# Shaping a minibinder against FliW

The surface we are looking at belongs to FliW, a flagellar assembly factor from Actinomycetota. Our 86-residue minibinder covers a patch of largely hydrophobic strands, the neighbouring loops with their scattered aspartates, and a little of a helix.

Here is the target, possibly a single domain of the protein: MSDNDGIAMDTDLPPDHRGAVMELPDGIPGLTTETRFVLSSVAPDAPEDSLFQLLTCLDDDTSLVVTQPWNFFADYAPDIDDGELEQLGITSPEDLVLFCPVTLDSQAGCVYVNLLGPFVVNGQSMVGRQVVLTDRDWPVRARVDLSAL

And here is the starting binder: MKKMNVKILPNFIPRQDDDNIVFSFDIIKENGSEFLGEAIFEKDDGKDFDVSAYLILENGGLDEYELTDDEYEDIKEFLDKIFYER

Predicted complex (target, then binder):
């Protein structure tokens, strides 16, 4: 469980979302229009507190590595539009699940985290969207050197 | 330094059969050649994983590509961090 700094608004958001179906009605823009996904471990025996997870589509071959951005960027402070939160039914911080897409680059020995385009999910309903933040110029490719871990 | 010329792109596509769980990913070499990579986990062992690579043919078929020792170690080290770093 990523936890102490994951979704900083309130508390440890508990839910074991592994294996549960997540609904993204808008799909993943630019990648797929399918709407049903599962969040799971990147490897069968990965530690529960591992840095990366896998977001897998149930209806096509789409998958995406994701992470909670606070694993690497403690000062990340996304300001999610109130209209977005309302549409998702997120009324308290404990309902908010947030993670970011990750791109891997083994040649550079790094990953890139999309801090501009997080997924925002209601942890009770498991309905979410990938949103584009507008409050600041968050980087789309925030670099994390794996040699530093 | 030259052994670091393999670039893994994100697109893990899990599949499984009775004995294995296999995660597929893309490998792009510095010269632009594209390969299909697989990380293979044995279900009953629950530990380390193996790596295989395949050349993607013009007809869409796959031909096994023999990774050099350096390429294999680089991919293994990278994926080990992705899979297990805490």

Every structure and every verdict on binding comes from computation, with nothing measured. Each round modifies the incumbent, our best design so far, and its substitutions carry forward only if the variant takes over. Substitutions always refer to the binder, and target residues are labelled as such.

## Round 1: p.Met4Phe and p.Phe83Trp

We begin with Met4, which grazes target Ser106 and Gln107, and helical Phe83, which rests on target Val42 and Ala43. The variant ranks far worse. It cannot be placed on the target with confidence, so although extra bulk is a plausible cause, we cannot blame either substitution individually.

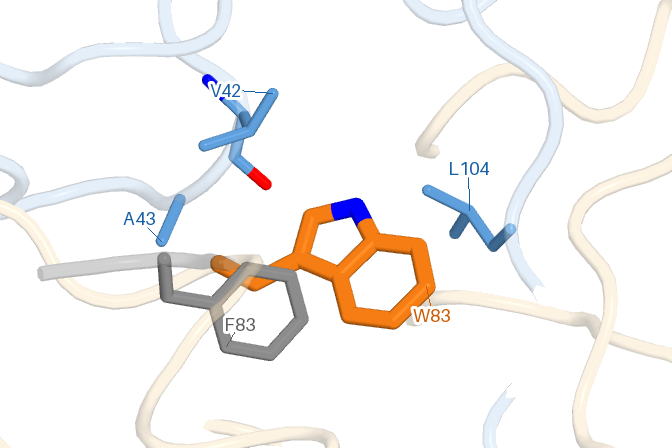
Here p.Phe83Trp is laid onto the earlier pose, with the old side chain gray, the new one orange, and target Val42, Ala43 and Leu104 blue. The close-ups each come from a single predicted structure, whose polar contacts are dashed; some don't hold up in repeat predictions, and the text doesn't count them.

## Round 2: p.Ile13Val

Ile13, on the second strand, leans against target Asp61. Shortening it is predicted to be tolerated. Valine only brushes target Asp61 and Ser63, suggesting that the lost carbon contributes little.

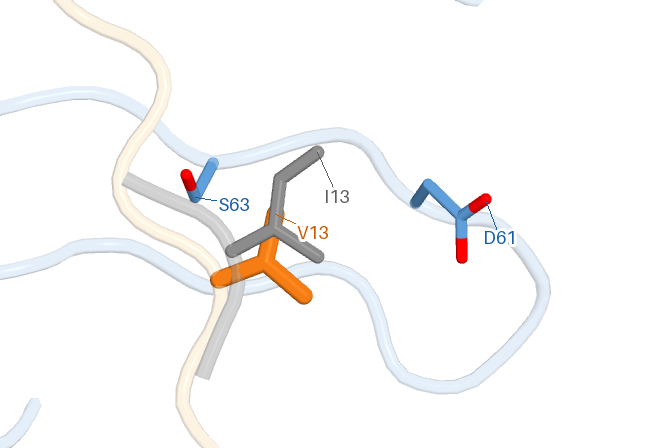
We see p.Ile13Val beside target Asp61 and Ser63.

## Round 3: p.Gln16Asp

Further along that strand, Gln16 has no lasting contact with FliW. Computed binding holds level. Aspartate also stays clear of the target, which probably explains the indifference.

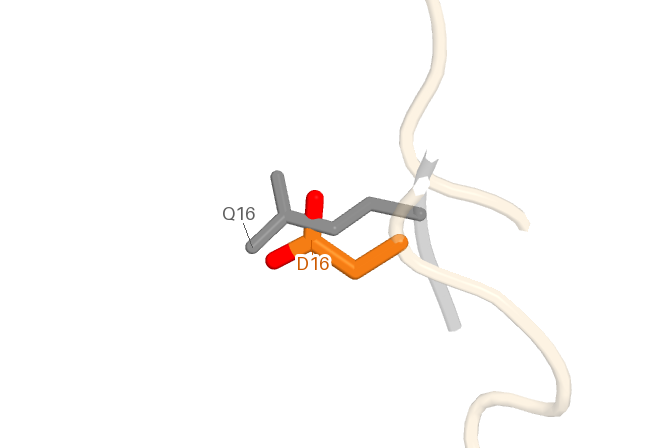
This is p.Gln16Asp, with no target residue close enough to draw.

## Round 4: p.Lys7Ile

Lys7, on the first strand, forms a salt bridge with target Asp105. The variant ranks about the same. Isoleucine gives up the bridge and just reaches target Leu104, so that charge pair appears dispensable.

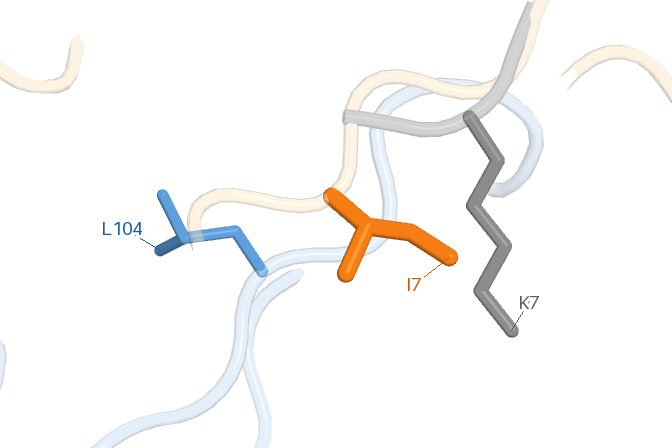
We see p.Lys7Ile near target Leu104, with the old binder laid onto the new pose.

## Round 5: p.Glu85Ala

Just past the helix, Glu85 touches target Leu51 and Leu149 and makes a backbone hydrogen bond with that same Leu51. Computed binding goes up, and this becomes the incumbent. Alanine keeps those contacts, while binder Lys81 gains a hydrogen bond to the backbone of target Leu149. A methyl group likely suits these leucines better than a carboxylate does.

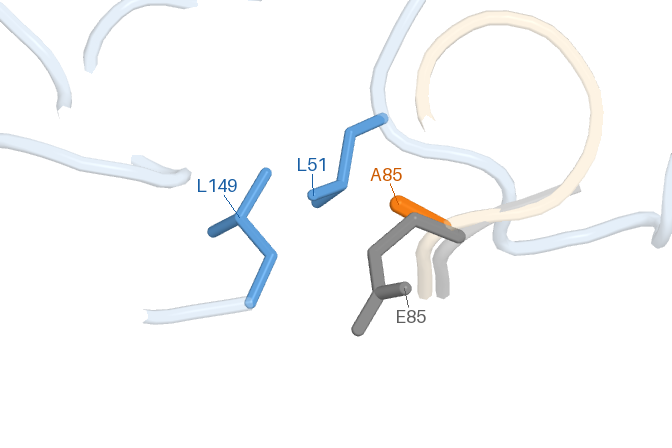
Here p.Glu85Ala sits by target Leu51 and Leu149.

## Round 6: p.Asn11Met and p.Arg86Phe

Loop residue Asn11 pairs its backbone with target Asp61, while terminal Arg86 lies against target Pro47 and forms a salt bridge with target Asp49. The result is expected to be a weaker binder. Met11 drops the backbone bond, and Phe86 keeps the packing without the bridge. Either loss could be responsible.

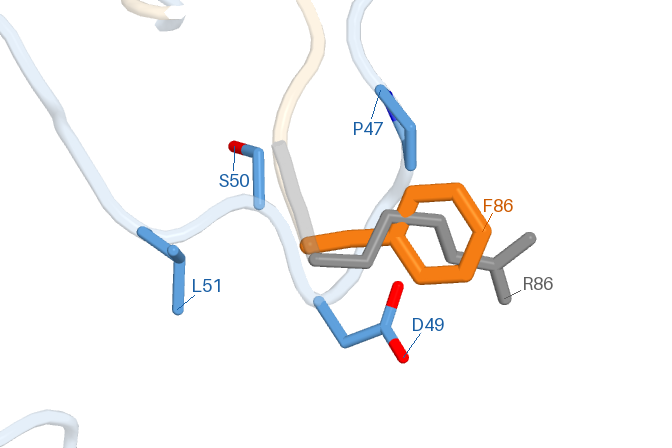
This is p.Arg86Phe among target Pro47, Asp49, Ser50 and Leu51.

## Round 7: p.Ile27Val

Ile27 sits on the third strand, without a regular partner on FliW. The ranking hardly moves. Valine finds no partner either, so the position seems peripheral.

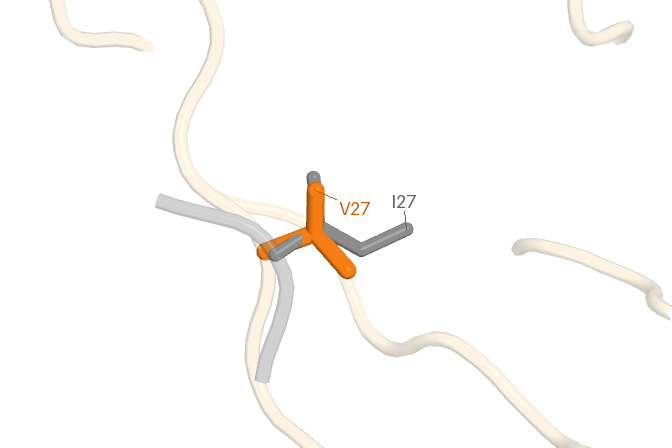
We see p.Ile27Val, with no target residue near enough to show.

## Round 8: p.Val6Leu and p.Lys7Glu

Val6 touches target Ser106 and hydrogen-bonds to it through its backbone; in this incumbent, Lys7 has no persistent contact. The pair is predicted to be advantageous, and both carry forward. Leu6 retains the hydrogen bond, and Glu7 settles against target Gln107. The new contact may help, but the two effects cannot be separated.

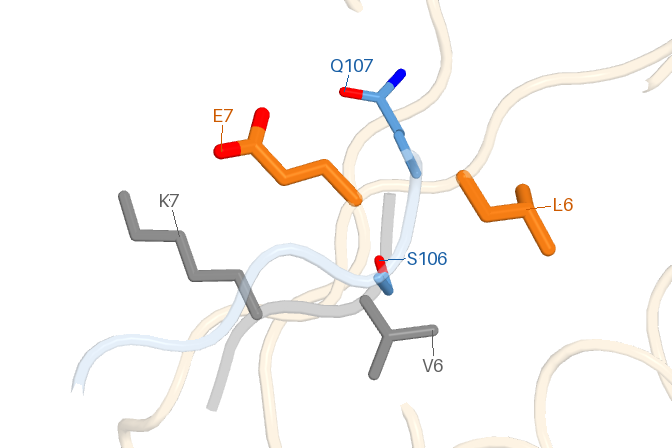
Here are p.Val6Leu and p.Lys7Glu by target Ser106 and Gln107, with the old binder laid onto the new pose.

## Round 9: p.Lys2Thr and p.Phe12Tyr

Lys2 stays off the target, whereas loop residue Phe12 nestles against target Leu54, Val65 and Leu104. Computed binding goes down. Thr2 remains unengaged, and Tyr12 makes backbone bonds to target Asp61 and Ser63 but leaves the hydrophobic cluster. A hydroxyl may be unwelcome there, though it is not tested alone.

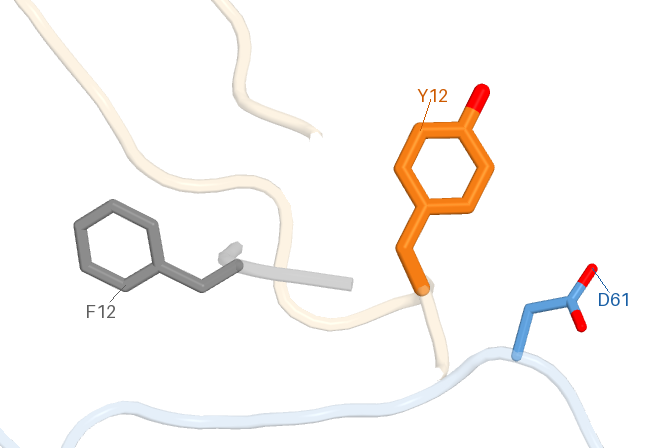
We see p.Phe12Tyr near target Asp61, with the old binder laid onto the new pose.

## Round 10: p.Tyr84Asp

At the end of the helix, Tyr84 covers target Asp45 and Ala46 and hydrogen-bonds to that aspartate. This substitution is predicted to be severely damaging. Asp84 loses those interactions and merely skims target Pro47. We have removed a ring and put negative charge near an acidic loop, and both probably hurt.

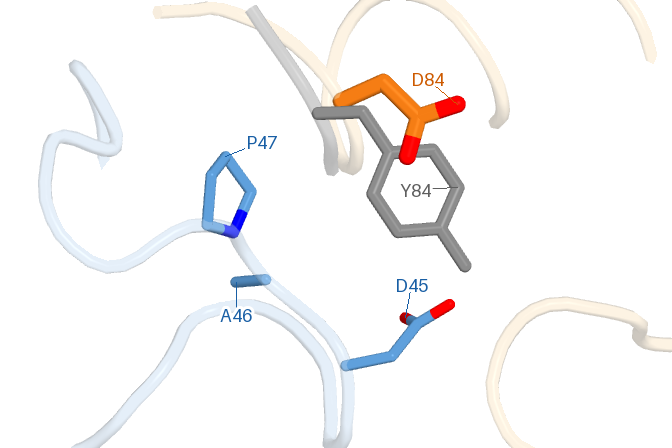
This is p.Tyr84Asp beside target Asp45, Ala46 and Pro47.

## Round 11: p.Leu6Gln and p.Phe41Ala

Leu6 holds its backbone bond to target Ser106, and Phe41, on the fourth strand, spans target Ala43, Pro44 and Asp45. We get what is expected to be a much weaker binder. Gln6 disengages, and Ala41 reaches only target Pro44. Both sites lose contact, so either could account for the drop.

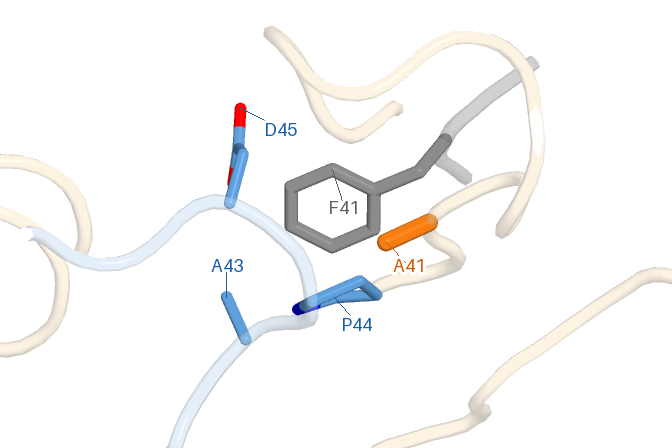
Here p.Phe41Ala faces target Ala43, Pro44 and Asp45.

## Round 12: p.Gln16Asp and p.Phe23Tyr

Gln16 is still out of contact, and Phe23, on the third strand, lies across target Val42, Ala43 and Pro44. The variant ranks better and takes over with both substitutions. Tyr23 keeps that packing, adds target Leu54, and hydrogen-bonds to the backbone of target Ser41. Asp16 has no steady partner and was neutral alone on an earlier background, so the tyrosine is the likelier cause.

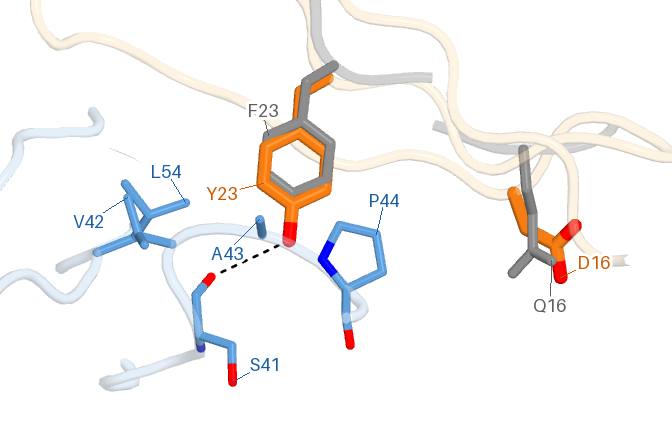
We see p.Phe23Tyr and p.Gln16Asp, with target Ser41, Val42, Ala43, Pro44 and Leu54.

## Round 13: p.Asn11Val

Asn11 now makes only glancing contact with target Ser63. Computed binding goes down sharply. Valine brushes target Asp61 and Ser63, and binder Ile13 slips off the serine, which hardly explains so large a fall. Perhaps asparagine supports a loop shape that neither valine nor methionine favors.

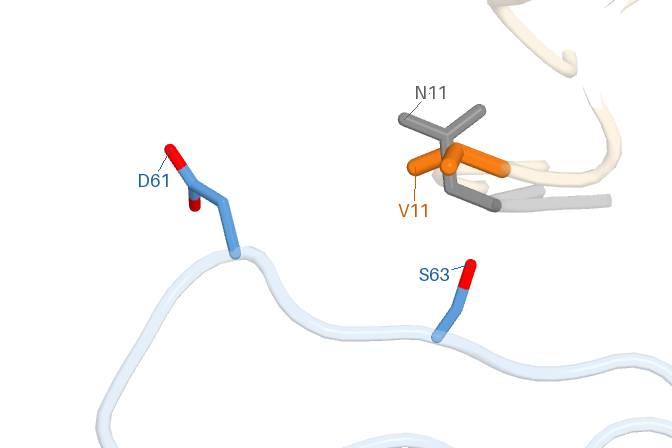
This is p.Asn11Val near target Asp61 and Ser63.

## Round 14: p.Phe41Val

We return to Phe41, currently against target Ala43 and Pro44. The variant ranks far worse. Like alanine, valine retains only the proline contact. With this substitution made alone, we can infer that the large ring matters, for covering the loop or perhaps for supporting the binder's fold.

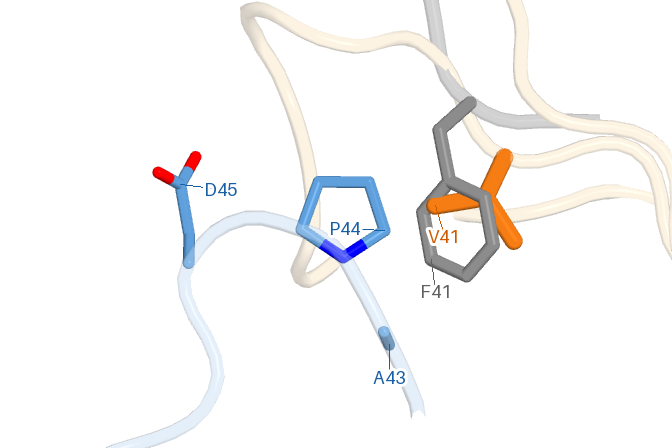
Here p.Phe41Val lies by target Ala43, Pro44 and Asp45.

## Round 15: p.Glu7Asp and p.Glu30Leu

Glu7 now just skirts target Ser106, and loop residue Glu30 does the same at target Gln107. Together, the substitutions are predicted to be tolerated. Asp7 hydrogen-bonds to target Gln107 but approaches the like charge of target Asp105, effects that may cancel. Leu30 remains marginal.

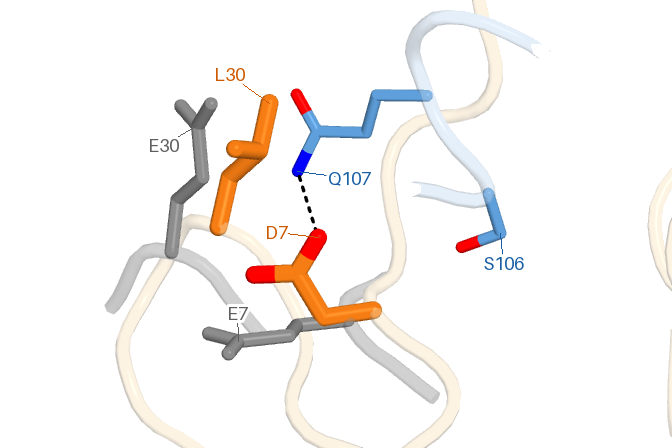
We see p.Glu7Asp and p.Glu30Leu with target Ser106 and Gln107.

## Round 16: p.Phe12Arg and p.Arg86Tyr

Phe12 occupies the hydrophobic cluster of target Leu54, Val65 and Leu104, and Arg86 pairs with target Asp49. The combination is predicted to be very damaging. Arg12 abandons the cluster, while Tyr86 stays against target Pro47 and Asp49 without a salt bridge. Both losses echo earlier rounds, but neither is isolated.

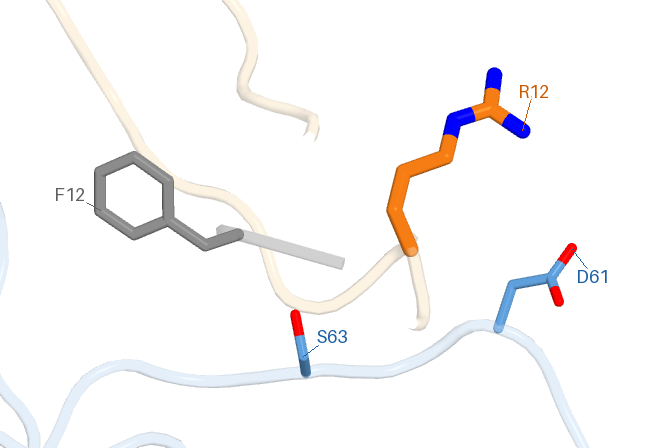
This is p.Phe12Arg near target Asp61 and Ser63, with the old binder laid onto the new pose.

## Round 17: p.Ile21Phe

Ile21, on the third strand, touches target Pro44. Computed binding is essentially unchanged. Phenylalanine meets the same proline and nothing more, so either hydrophobic side chain seems sufficient.

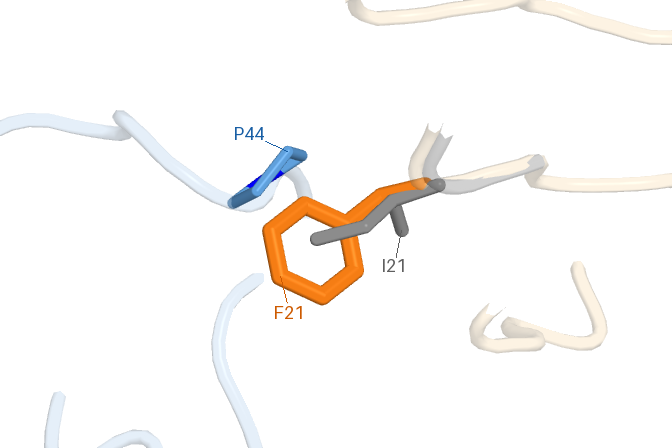
Here p.Ile21Phe sits beside target Pro44.

## Round 18: p.Ile13Phe

In this incumbent, Ile13 rests on target Ser63. The variant is expected to be a far weaker binder. The ring meets target Thr56 and Asp61 instead, and binder Pro10 comes away from target Val65 and Leu104. Since valine was tolerated, excess bulk may be displacing the neighbouring loop.

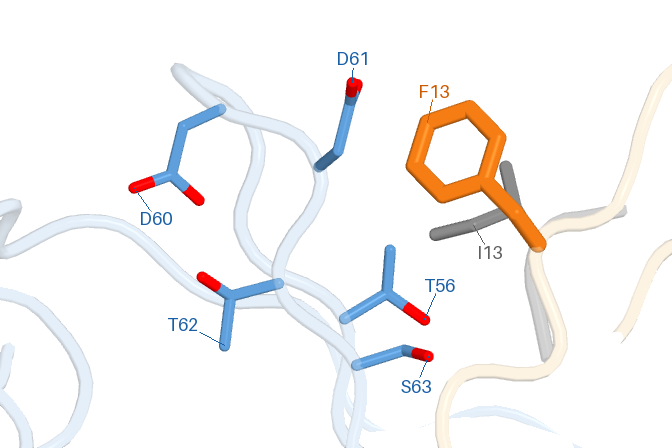
We see p.Ile13Phe among target Thr56, Asp60, Asp61, Thr62 and Ser63.

## Round 19: p.Pro10Gly

Loop residue Pro10 sits against target Val65 and Leu104 and shares a backbone hydrogen bond with the valine. Computed binding goes up, giving us a new incumbent. Glycine only lightly touches target Ser63, Leu64, Val65 and Leu104, so contacts do not explain the gain. Added backbone freedom might let the loop settle more comfortably.

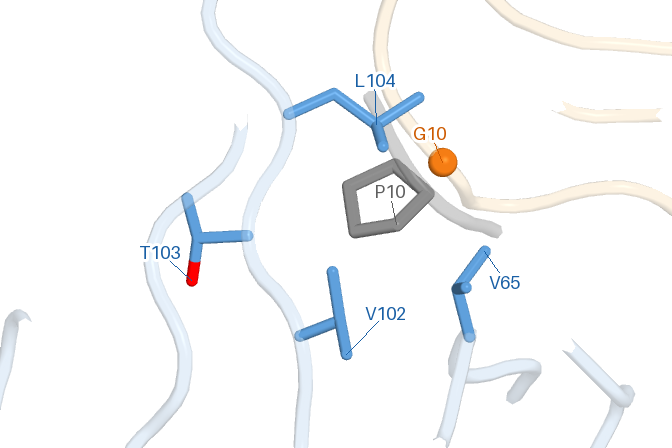
This is p.Pro10Gly by target Val65, Val102, Thr103 and Leu104.

## The resulting design

That last incumbent is the best overall, ranking far better than the start, with a confidently predicted interface. It carries p.Val6Leu, p.Lys7Glu, p.Pro10Gly, p.Gln16Asp, p.Phe23Tyr and p.Glu85Ala.

Its sequence is: MKKMNLEILGNFIPRDDDDNIVYSFDIIKENGSEFLGEAIFEKDDGKDFDVSAYLILENGGLDEYELTDDEYEDIKEFLDKIFYAR

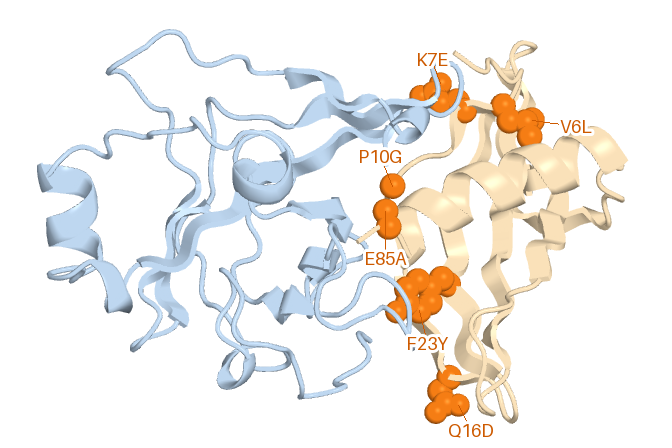
The whole final complex shows the target in pale blue, the binder in pale orange, and side chains that differ from the start as orange spheres.

## What FliW wants from a binder

The predictions favor aromatic cover for the target loop from Ser41 to Ala46: a large ring at binder position 41, tyrosine at 84, and probably tyrosine at 23, where it can reach the target backbone. On the target's hydrophobic strands, they appear to favor binder Phe12, preceded by glycine at 10 and asparagine at 11, and followed by a modest aliphatic residue at 13.

At the binder's tail, they favor alanine at 85 against the target leucines and, less certainly, arginine at 86 opposite target Asp49. Binder Leu6 and Glu7 are favored as a pair. Binder Phe78, Lys81 and Ile82 also carry the modelled interface around target Leu104 and Leu146, but are never varied.

Finally, the predictions argue against shrinking binder position 41, an aspartate at 84, valine at 11 or a bulky ring at 13. From paired substitutions only, they also caution against polar groups at 12 and against enlarging positions 4 and 83 together.